The target is a YdeI/OmpD-associated family protein from Lactobacillaceae.

Target sequence: MSTAPLSSFEKNIPAVTELLAVDAELQTFFVALTPGYQREWARFIFGTKAQATKERHIEVMKTVFRAGYKSKRAYDSRPDK

Starting antibody Fv, with each chain numbered sequentially: VH: QVQLQESGPGLVKPSETLSLTCTVSGFSIGFRDFHWVRQAPGKGLEWLGVIDEDGIANYNTPFTSRLTISVDTSKNQFSLKLSSVTAADTAVYYCAREFGLYLDHWGQGTLVTVSS VL: EIVLTQSPDFQSVTPKEKVTITCRASQSTGKGLHWYQQKPDQSPKLLIKHISKLVSGIPSRFSGSGSGTDFTLTINSLEAEDAATYYCQQVHSDQLTFGQGTKLEIK

Structure prediction before any mutation:
Amino acid sequence: MSTAPLSSFEKNIPAVTELLAVDAELQTFFVALTPGYQREWARFIFGTKAQATKERHIEVMKTVFRAGYKSKRAYDSRPDK
Amino acid sequence: QVQLQESGPGLVKPSETLSLTCTVSGFSIGFRDFHWVRQAPGKGLEWLGVIDEDGIANYNTPFTSRLTISVDTSKNQFSLKLSSVTAADTAVYYCAREFGLYLDHWGQGTLVTVSS
Amino acid sequence: EIVLTQSPDFQSVTPKEKVTITCRASQSTGKGLHWYQQKPDQSPKLLIKHISKLVSGIPSRFSGSGSGTDFTLTINSLEAEDAATYYCQQVHSDQLTFGQGTKLEIK
């Protein structure tokens, strides 16, 4: 995981949007998030070193969004696991 | 089984602060976003704002100077304060839970009248 | 800000009629267009999510369609209890907006 500040991932937000183009509902979900959530997801995906890790993190993001959560921390702690 | 209930004074004097609380049962408040929506008599729905699981609020733009939304996770409650009210703030106030960017559970609403 | 404009504002309807309500967005909402029903003196109730996905427990006479900026709620064979106000809703750039509402009354 990158230790770079969240602000440094602002430039990666459009790339997250493009990654979701194949699933219009998930893309809509991401675009509607506040910039704070969007930067967190961008760091989660683009702050990783290995391509295989990046691909796993993209699938995690999709899973979280399908469950209606805006953050990984809320999803991981959800009361109805 | 998720239920939301608004509570607070039904009458507020002009220039004072309108204060409401939403009590949530059947769901822990810290895991989804919660909204305030109001409806003036005979008018449409007006979104006021939202509070997220981290306690960070976002407001409808015209309300940014007057509106505060806060959360008390120990009581499973979130609240609304609207300052400097006028008769135009007379409305039914609803709290609602968000799921995936739509509002899937609503409180019954509480009428707040702003009158001298 | 995305403005949602509904049409018509008001419609008198007869039971058994097919009723169509439109919602036009000032820019694309993607799949993020949802519909609510509000009966007199009641809270709004989620009716349709993501343009066309009927919420569990909502009668099958309700359907939604559309894409991009133009969306439609249809009530096939109206019933008297469908007399209500209907709202479309979306979220864009941390702002949630409703359409102005469409009120249906029984003739």

All structures and binding effects described here are predicted by computation, and none has been measured.

In the heavy Glu53Gln/light Ser93Asn/light Asp94Asn variant, the binder's predicted hold on the target is stronger, and this becomes the current lead. Heavy Gln53 still rests against target Ala74 but gives up the glutamate's hydrogen bonds to target Tyr37 and Ser71. Light Asn93 makes no lasting contact, and light Asn94 stays against target Thr34. Removing two negative charges may help, but the contacts do not explain the gain.

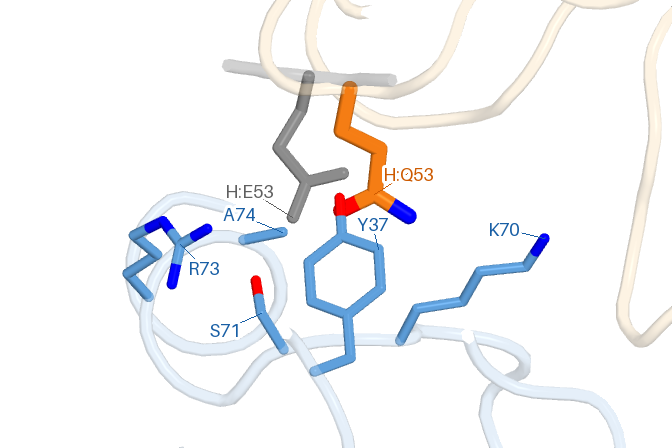
Heavy Glu53Gln near target Tyr37, Ser71 and Ala74, with the old side chain gray, the new one orange and target residues blue. Throughout, dashed lines are the polar contacts of just the one model drawn; the text goes by what most predictions agree on, which may be fewer bonds.

Bottom line on heavy Phe31Thr/Arg32Trp: much poorer predicted binding. In the current lead, heavy Phe31 lies against target Ser77, Arg78 and Pro79, while heavy Arg32 hydrogen-bonds to the backbone of target Ala67 and Gly68. The variant cannot be placed reliably, so disruption of these loop contacts is only a possible cause.

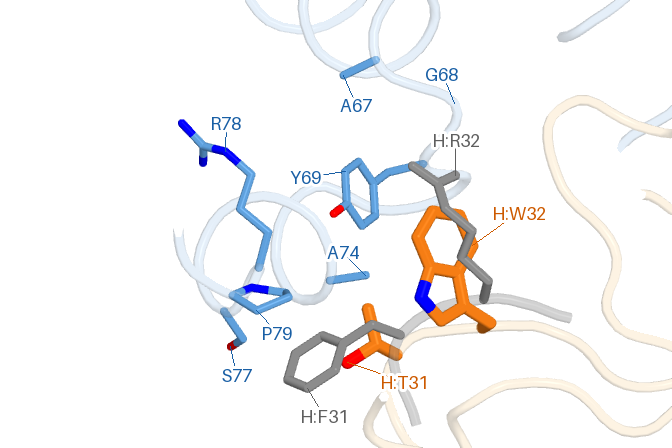
Heavy Phe31Thr/Arg32Trp with target Ala67 to Tyr69 and Ser77 to Pro79.

Binding is modelled for light Gly30Leu/Lys31Ile, and the pair hurts it. Light Leu30 reaches target Gln27, Thr28 and Val31, where glycine only grazed Thr28. Light Ile31, however, loses the lysine's packing against target Ala24 and Glu25 and its backbone hydrogen bond to Thr28. The added hydrophobic contact apparently fails to repay these losses.

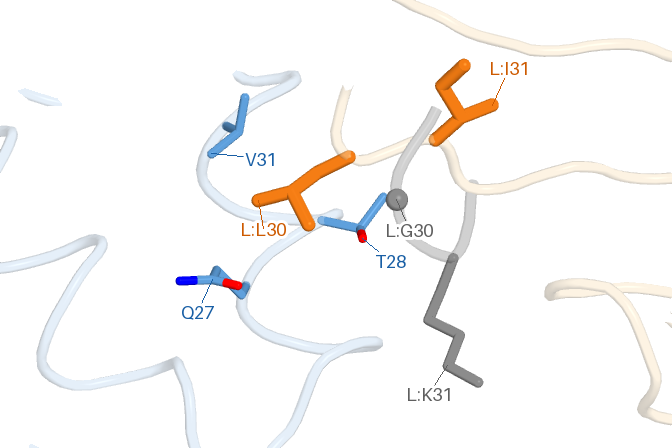
Light Gly30Leu/Lys31Ile beside target Gln27, Thr28 and Val31, with the old binder laid onto the new pose.

Heavy Arg32Val/heavy Gln53Tyr/light His50Arg yields a binder expected to grip less firmly than the current lead. Heavy Val32 cannot supply the arginine's hydrogen bonds to the target backbone. Heavy Tyr53 finds target Tyr37 and Glu40, and light residue 50 leaves target Glu25 for the backbone of Arg66 and Ala67. The binder sits differently, so these contacts belong to a new arrangement and are not simple additions.

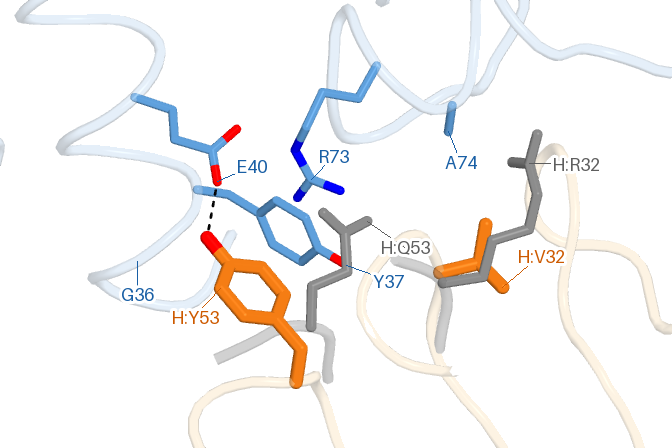
Heavy Arg32Val/Gln53Tyr near target Tyr37, Glu40 and Ala74, with the old binder laid onto the new pose.

In the heavy Phe31Gln/light Gly32Gln variant, the computed hold is far weaker. The substitutions remove the ring beside target Pro79 and add a side chain where glycine skims target Thr28. Crowding is plausible, but there is no dependable structure to show it.

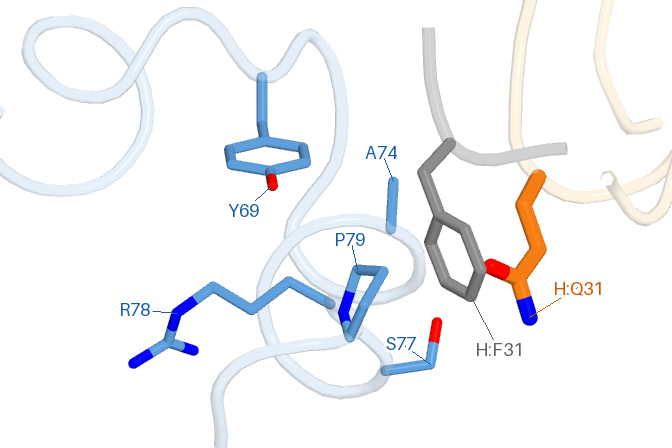
Heavy Phe31Gln with target Ser77, Arg78 and Pro79.

Bottom line on light Gly30Glu/Lys53Glu: much poorer binding is predicted. Light Lys53 forms a salt bridge with target Glu25 in the current lead, and light Gly30 lies near target Thr28. Two new carboxylates could repel this acidic stretch of helix, although the variant's placement is uncertain.

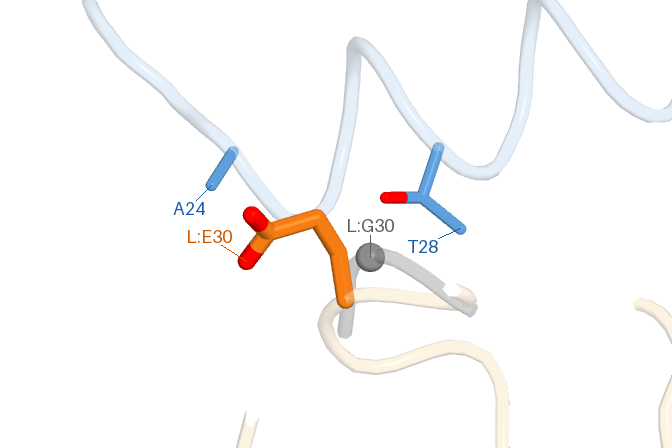
Light Gly30Glu beside target Ala24 and Thr28.

Binding is computed for heavy Phe27Ile/light Lys31Trp/light Gly32Trp, and it suffers greatly. Heavy Phe27 only brushes target Pro79, whereas light Lys31 engages target Ala24, Glu25 and Thr28. Adjacent tryptophans may be too bulky against that helix, but no reliable complex emerges.

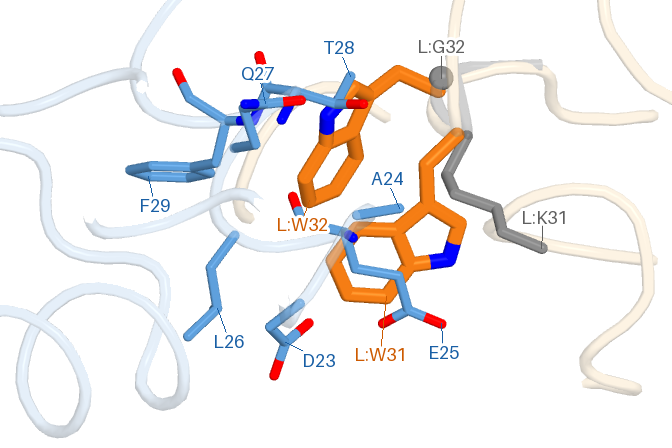
Light Lys31Trp/Gly32Trp along target Asp23 to Phe29, with the variant laid onto the earlier design's pose.

Heavy Phe31Tyr/light Gly30Thr yields a binder predicted to grip less firmly than the current lead. Heavy Tyr31 keeps the packing against target Ser77, Arg78 and Pro79, light Thr30 gains a hydrogen bond to target Thr28, and heavy Phe27 settles against target Pro79. These apparently favorable contacts leave the decline unexplained.

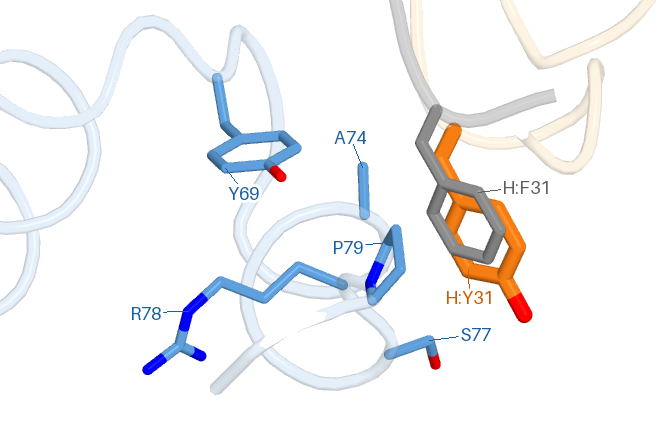
Heavy Phe31Tyr with target Ser77, Arg78 and Pro79.

In the heavy Asp33Trp/Phe99Thr variant, the modelled hold is far weaker. Heavy Trp33 lies against target Tyr37 and Lys70 but loses the aspartate's salt bridge to that lysine. Heavy Thr99 scarcely reaches target Ala67 and Gly68, which the phenylalanine covered. Such small residues leave backbone accessible to a broad ring, so losing that cover may matter, as may the bulk at heavy position 33.

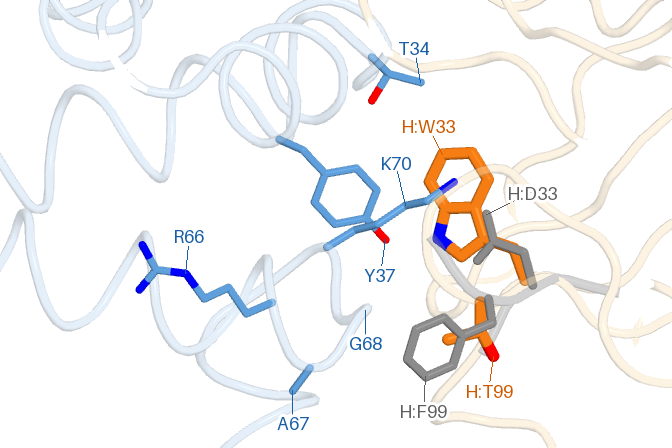
Heavy Asp33Trp/Phe99Thr with target Tyr37, Ala67, Gly68 and Lys70.

Bottom line on heavy Phe99Met/Gly100Asp: much poorer computed binding. The ring over target Ala67 and Gly68 is again removed, and a carboxylate replaces a glycine close to target Phe29 and Gly68. Either could be costly, and without a trustworthy structure the cause stays open.

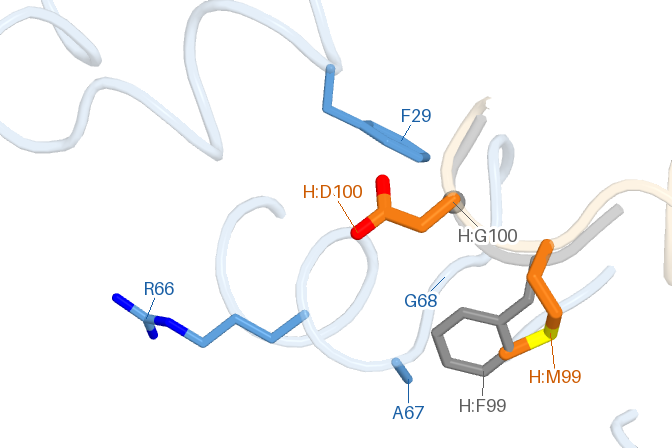
Heavy Phe99Met/Gly100Asp near target Phe29, Ala67 and Gly68.

Binding is modelled for heavy Gly30Arg/Asp33Ser, and the pair helps greatly, making this the current lead. Where glycine had no stable contact, heavy Arg30 hydrogen-bonds to the backbone of target Ser77 and rests on Pro79. Heavy Ser33 gives up the salt bridge to target Lys70.

Their neighbors rearrange too. Heavy Arg32 loses its bonds to target Ala67 and Gly68, heavy Gln53 now bonds to the backbone of target Gly68 and meets Tyr69, and heavy Phe31 trades packing with target Ser77 for a backbone hydrogen bond to Tyr69. The gain may come from the arginine's reach, from this rearrangement, or from both.

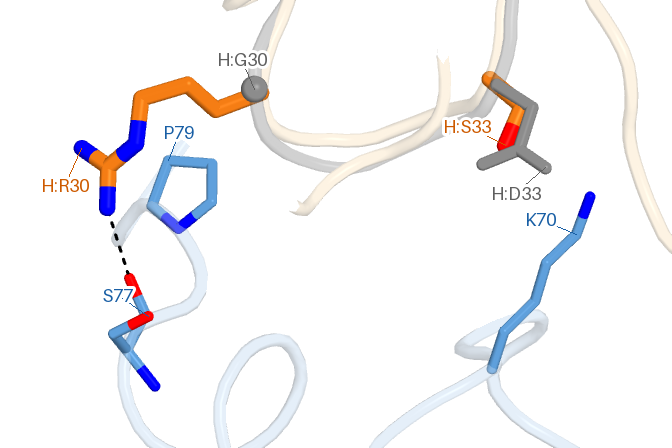
Heavy Gly30Arg/Asp33Ser with target Lys70, Ser77 and Pro79, the old binder laid onto the new pose.

Heavy Phe31Asn/Gly100Arg yields a binder expected to grip more firmly, and it takes over as the current lead. Heavy Asn31 keeps contact with target Pro79 and hydrogen-bonds to Tyr69 through its side chain, so a ring is not essential here. Heavy Arg100 forms a salt bridge with target Glu25 and lies against Phe29 and Arg66, while heavy Leu101 gains contact with target Thr28. A long cation seems suited to this site, consistent with the earlier decline when aspartate was there, though neither is tested alone.

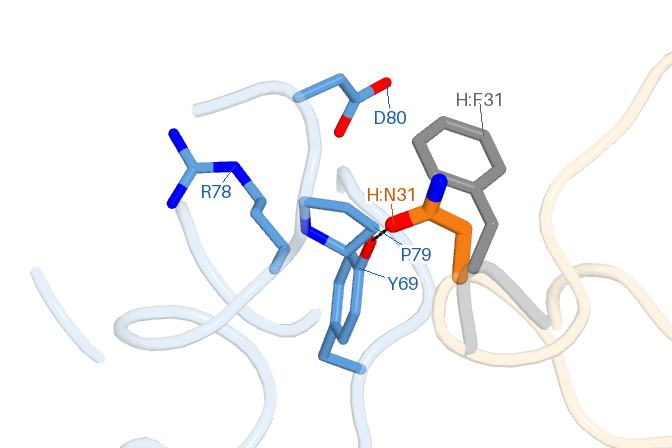
Heavy Phe31Asn with target Tyr69, Arg78, Pro79 and Asp80.

In the heavy Asp54Gly/Glu98Asp variant, the predicted hold is weaker. Heavy Gly54 loses hydrogen bonds to target Tyr37 and Ser71 and a salt bridge to Arg73. Heavy Asp98 keeps its charge but no longer pairs with target Lys70, presumably because it is one methylene shorter. Heavy Asp52 and Leu101 also lose some packing.

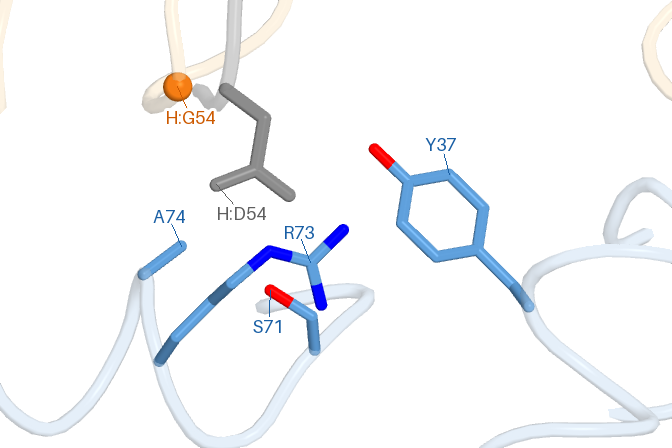
Heavy Asp54Gly near target Tyr37, Ser71 and Arg73.

Bottom line on heavy Asn31Phe/Asp52Leu/Glu98Arg: much poorer modelled binding. Heavy Phe31 was tolerated in earlier leads, so suspicion falls on the other substitutions. Leucine cannot reproduce the hydrogen bond from heavy Asp52 to target Tyr37, and arginine puts a like charge in place of the partner of target Lys70. The variant's own contacts are uncertain.

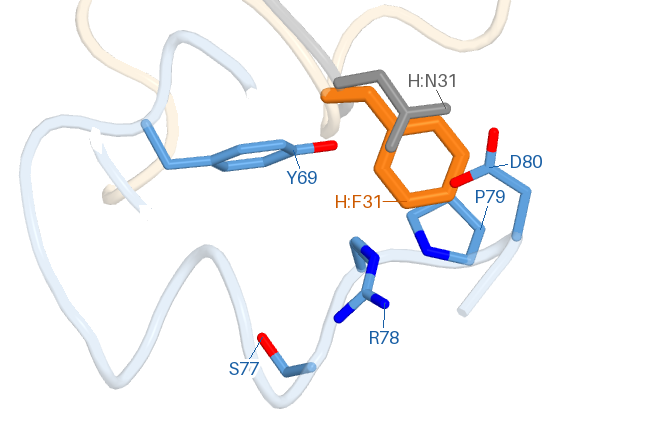
Heavy Asn31Phe near target Tyr69 and Pro79, with the variant laid onto the earlier design's pose.

Binding is computed for heavy Ser33Arg/heavy Asp54Ile/light Gly32Tyr, and the combination hurts it badly. Heavy Ser33 hydrogen-bonds to target Lys70 in the current lead, and arginine there could be repelled. Isoleucine cannot make the polar bonds of heavy Asp54, and tyrosine may crowd target Thr28. No convincing placement is found to check these ideas.

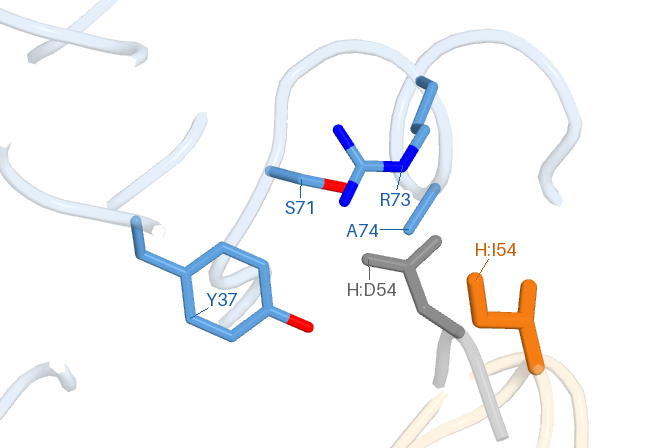
Heavy Asp54Ile near target Tyr37, Ser71 and Arg73, with the variant laid onto the earlier design's pose.

The best design overall carries heavy Gly30Arg/Phe31Asn/Asp33Ser/Glu53Gln/Gly100Arg and light Ser93Asn/Asp94Asn. It is predicted to bind far better than the start, and its interface is modelled with confidence.

Final sequence: VH: QVQLQESGPGLVKPSETLSLTCTVSGFSIRNRSFHWVRQAPGKGLEWLGVIDQDGIANYNTPFTSRLTISVDTSKNQFSLKLSSVTAADTAVYYCAREFRLYLDHWGQGTLVTVSS VL: EIVLTQSPDFQSVTPKEKVTITCRASQSTGKGLHWYQQKPDQSPKLLIKHISKLVSGIPSRFSGSGSGTDFTLTINSLEAEDAATYYCQQVHNNQLTFGQGTKLEIK

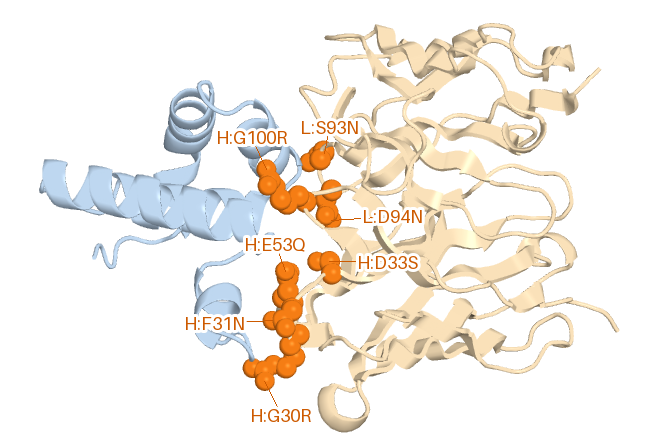
The whole final complex, with the target pale blue, the binder pale orange and the side chains that differ from the start as orange spheres.

The predictions favor a binder that matches the target's charges patch by patch. Target Lys70 and Arg73 are best met by acids of sufficient reach, heavy Glu98 and Asp54, with heavy Asp52 bonding to target Tyr37 and a small polar serine at heavy 33. Around target Glu25 they favor cations: heavy Arg100, light Lys31 and light Lys53.

Along the target's loops, the preferred side chains are the hydrogen-bonding heavy Arg30, Asn31 and Gln53, together with the ring of heavy Phe99 over target Ala67 and Gly68. Heavy Leu101 and light Val91 supply nonpolar packing around target Ala32, though neither is varied.

The predictions argue against bulk at light 30 and 32 or heavy 33, hydrophobic replacements for light Lys31, and shortening, removing or reversing the salt-bridge partners retained in the final design. Every variant combines substitutions, so each single-position preference remains an inference.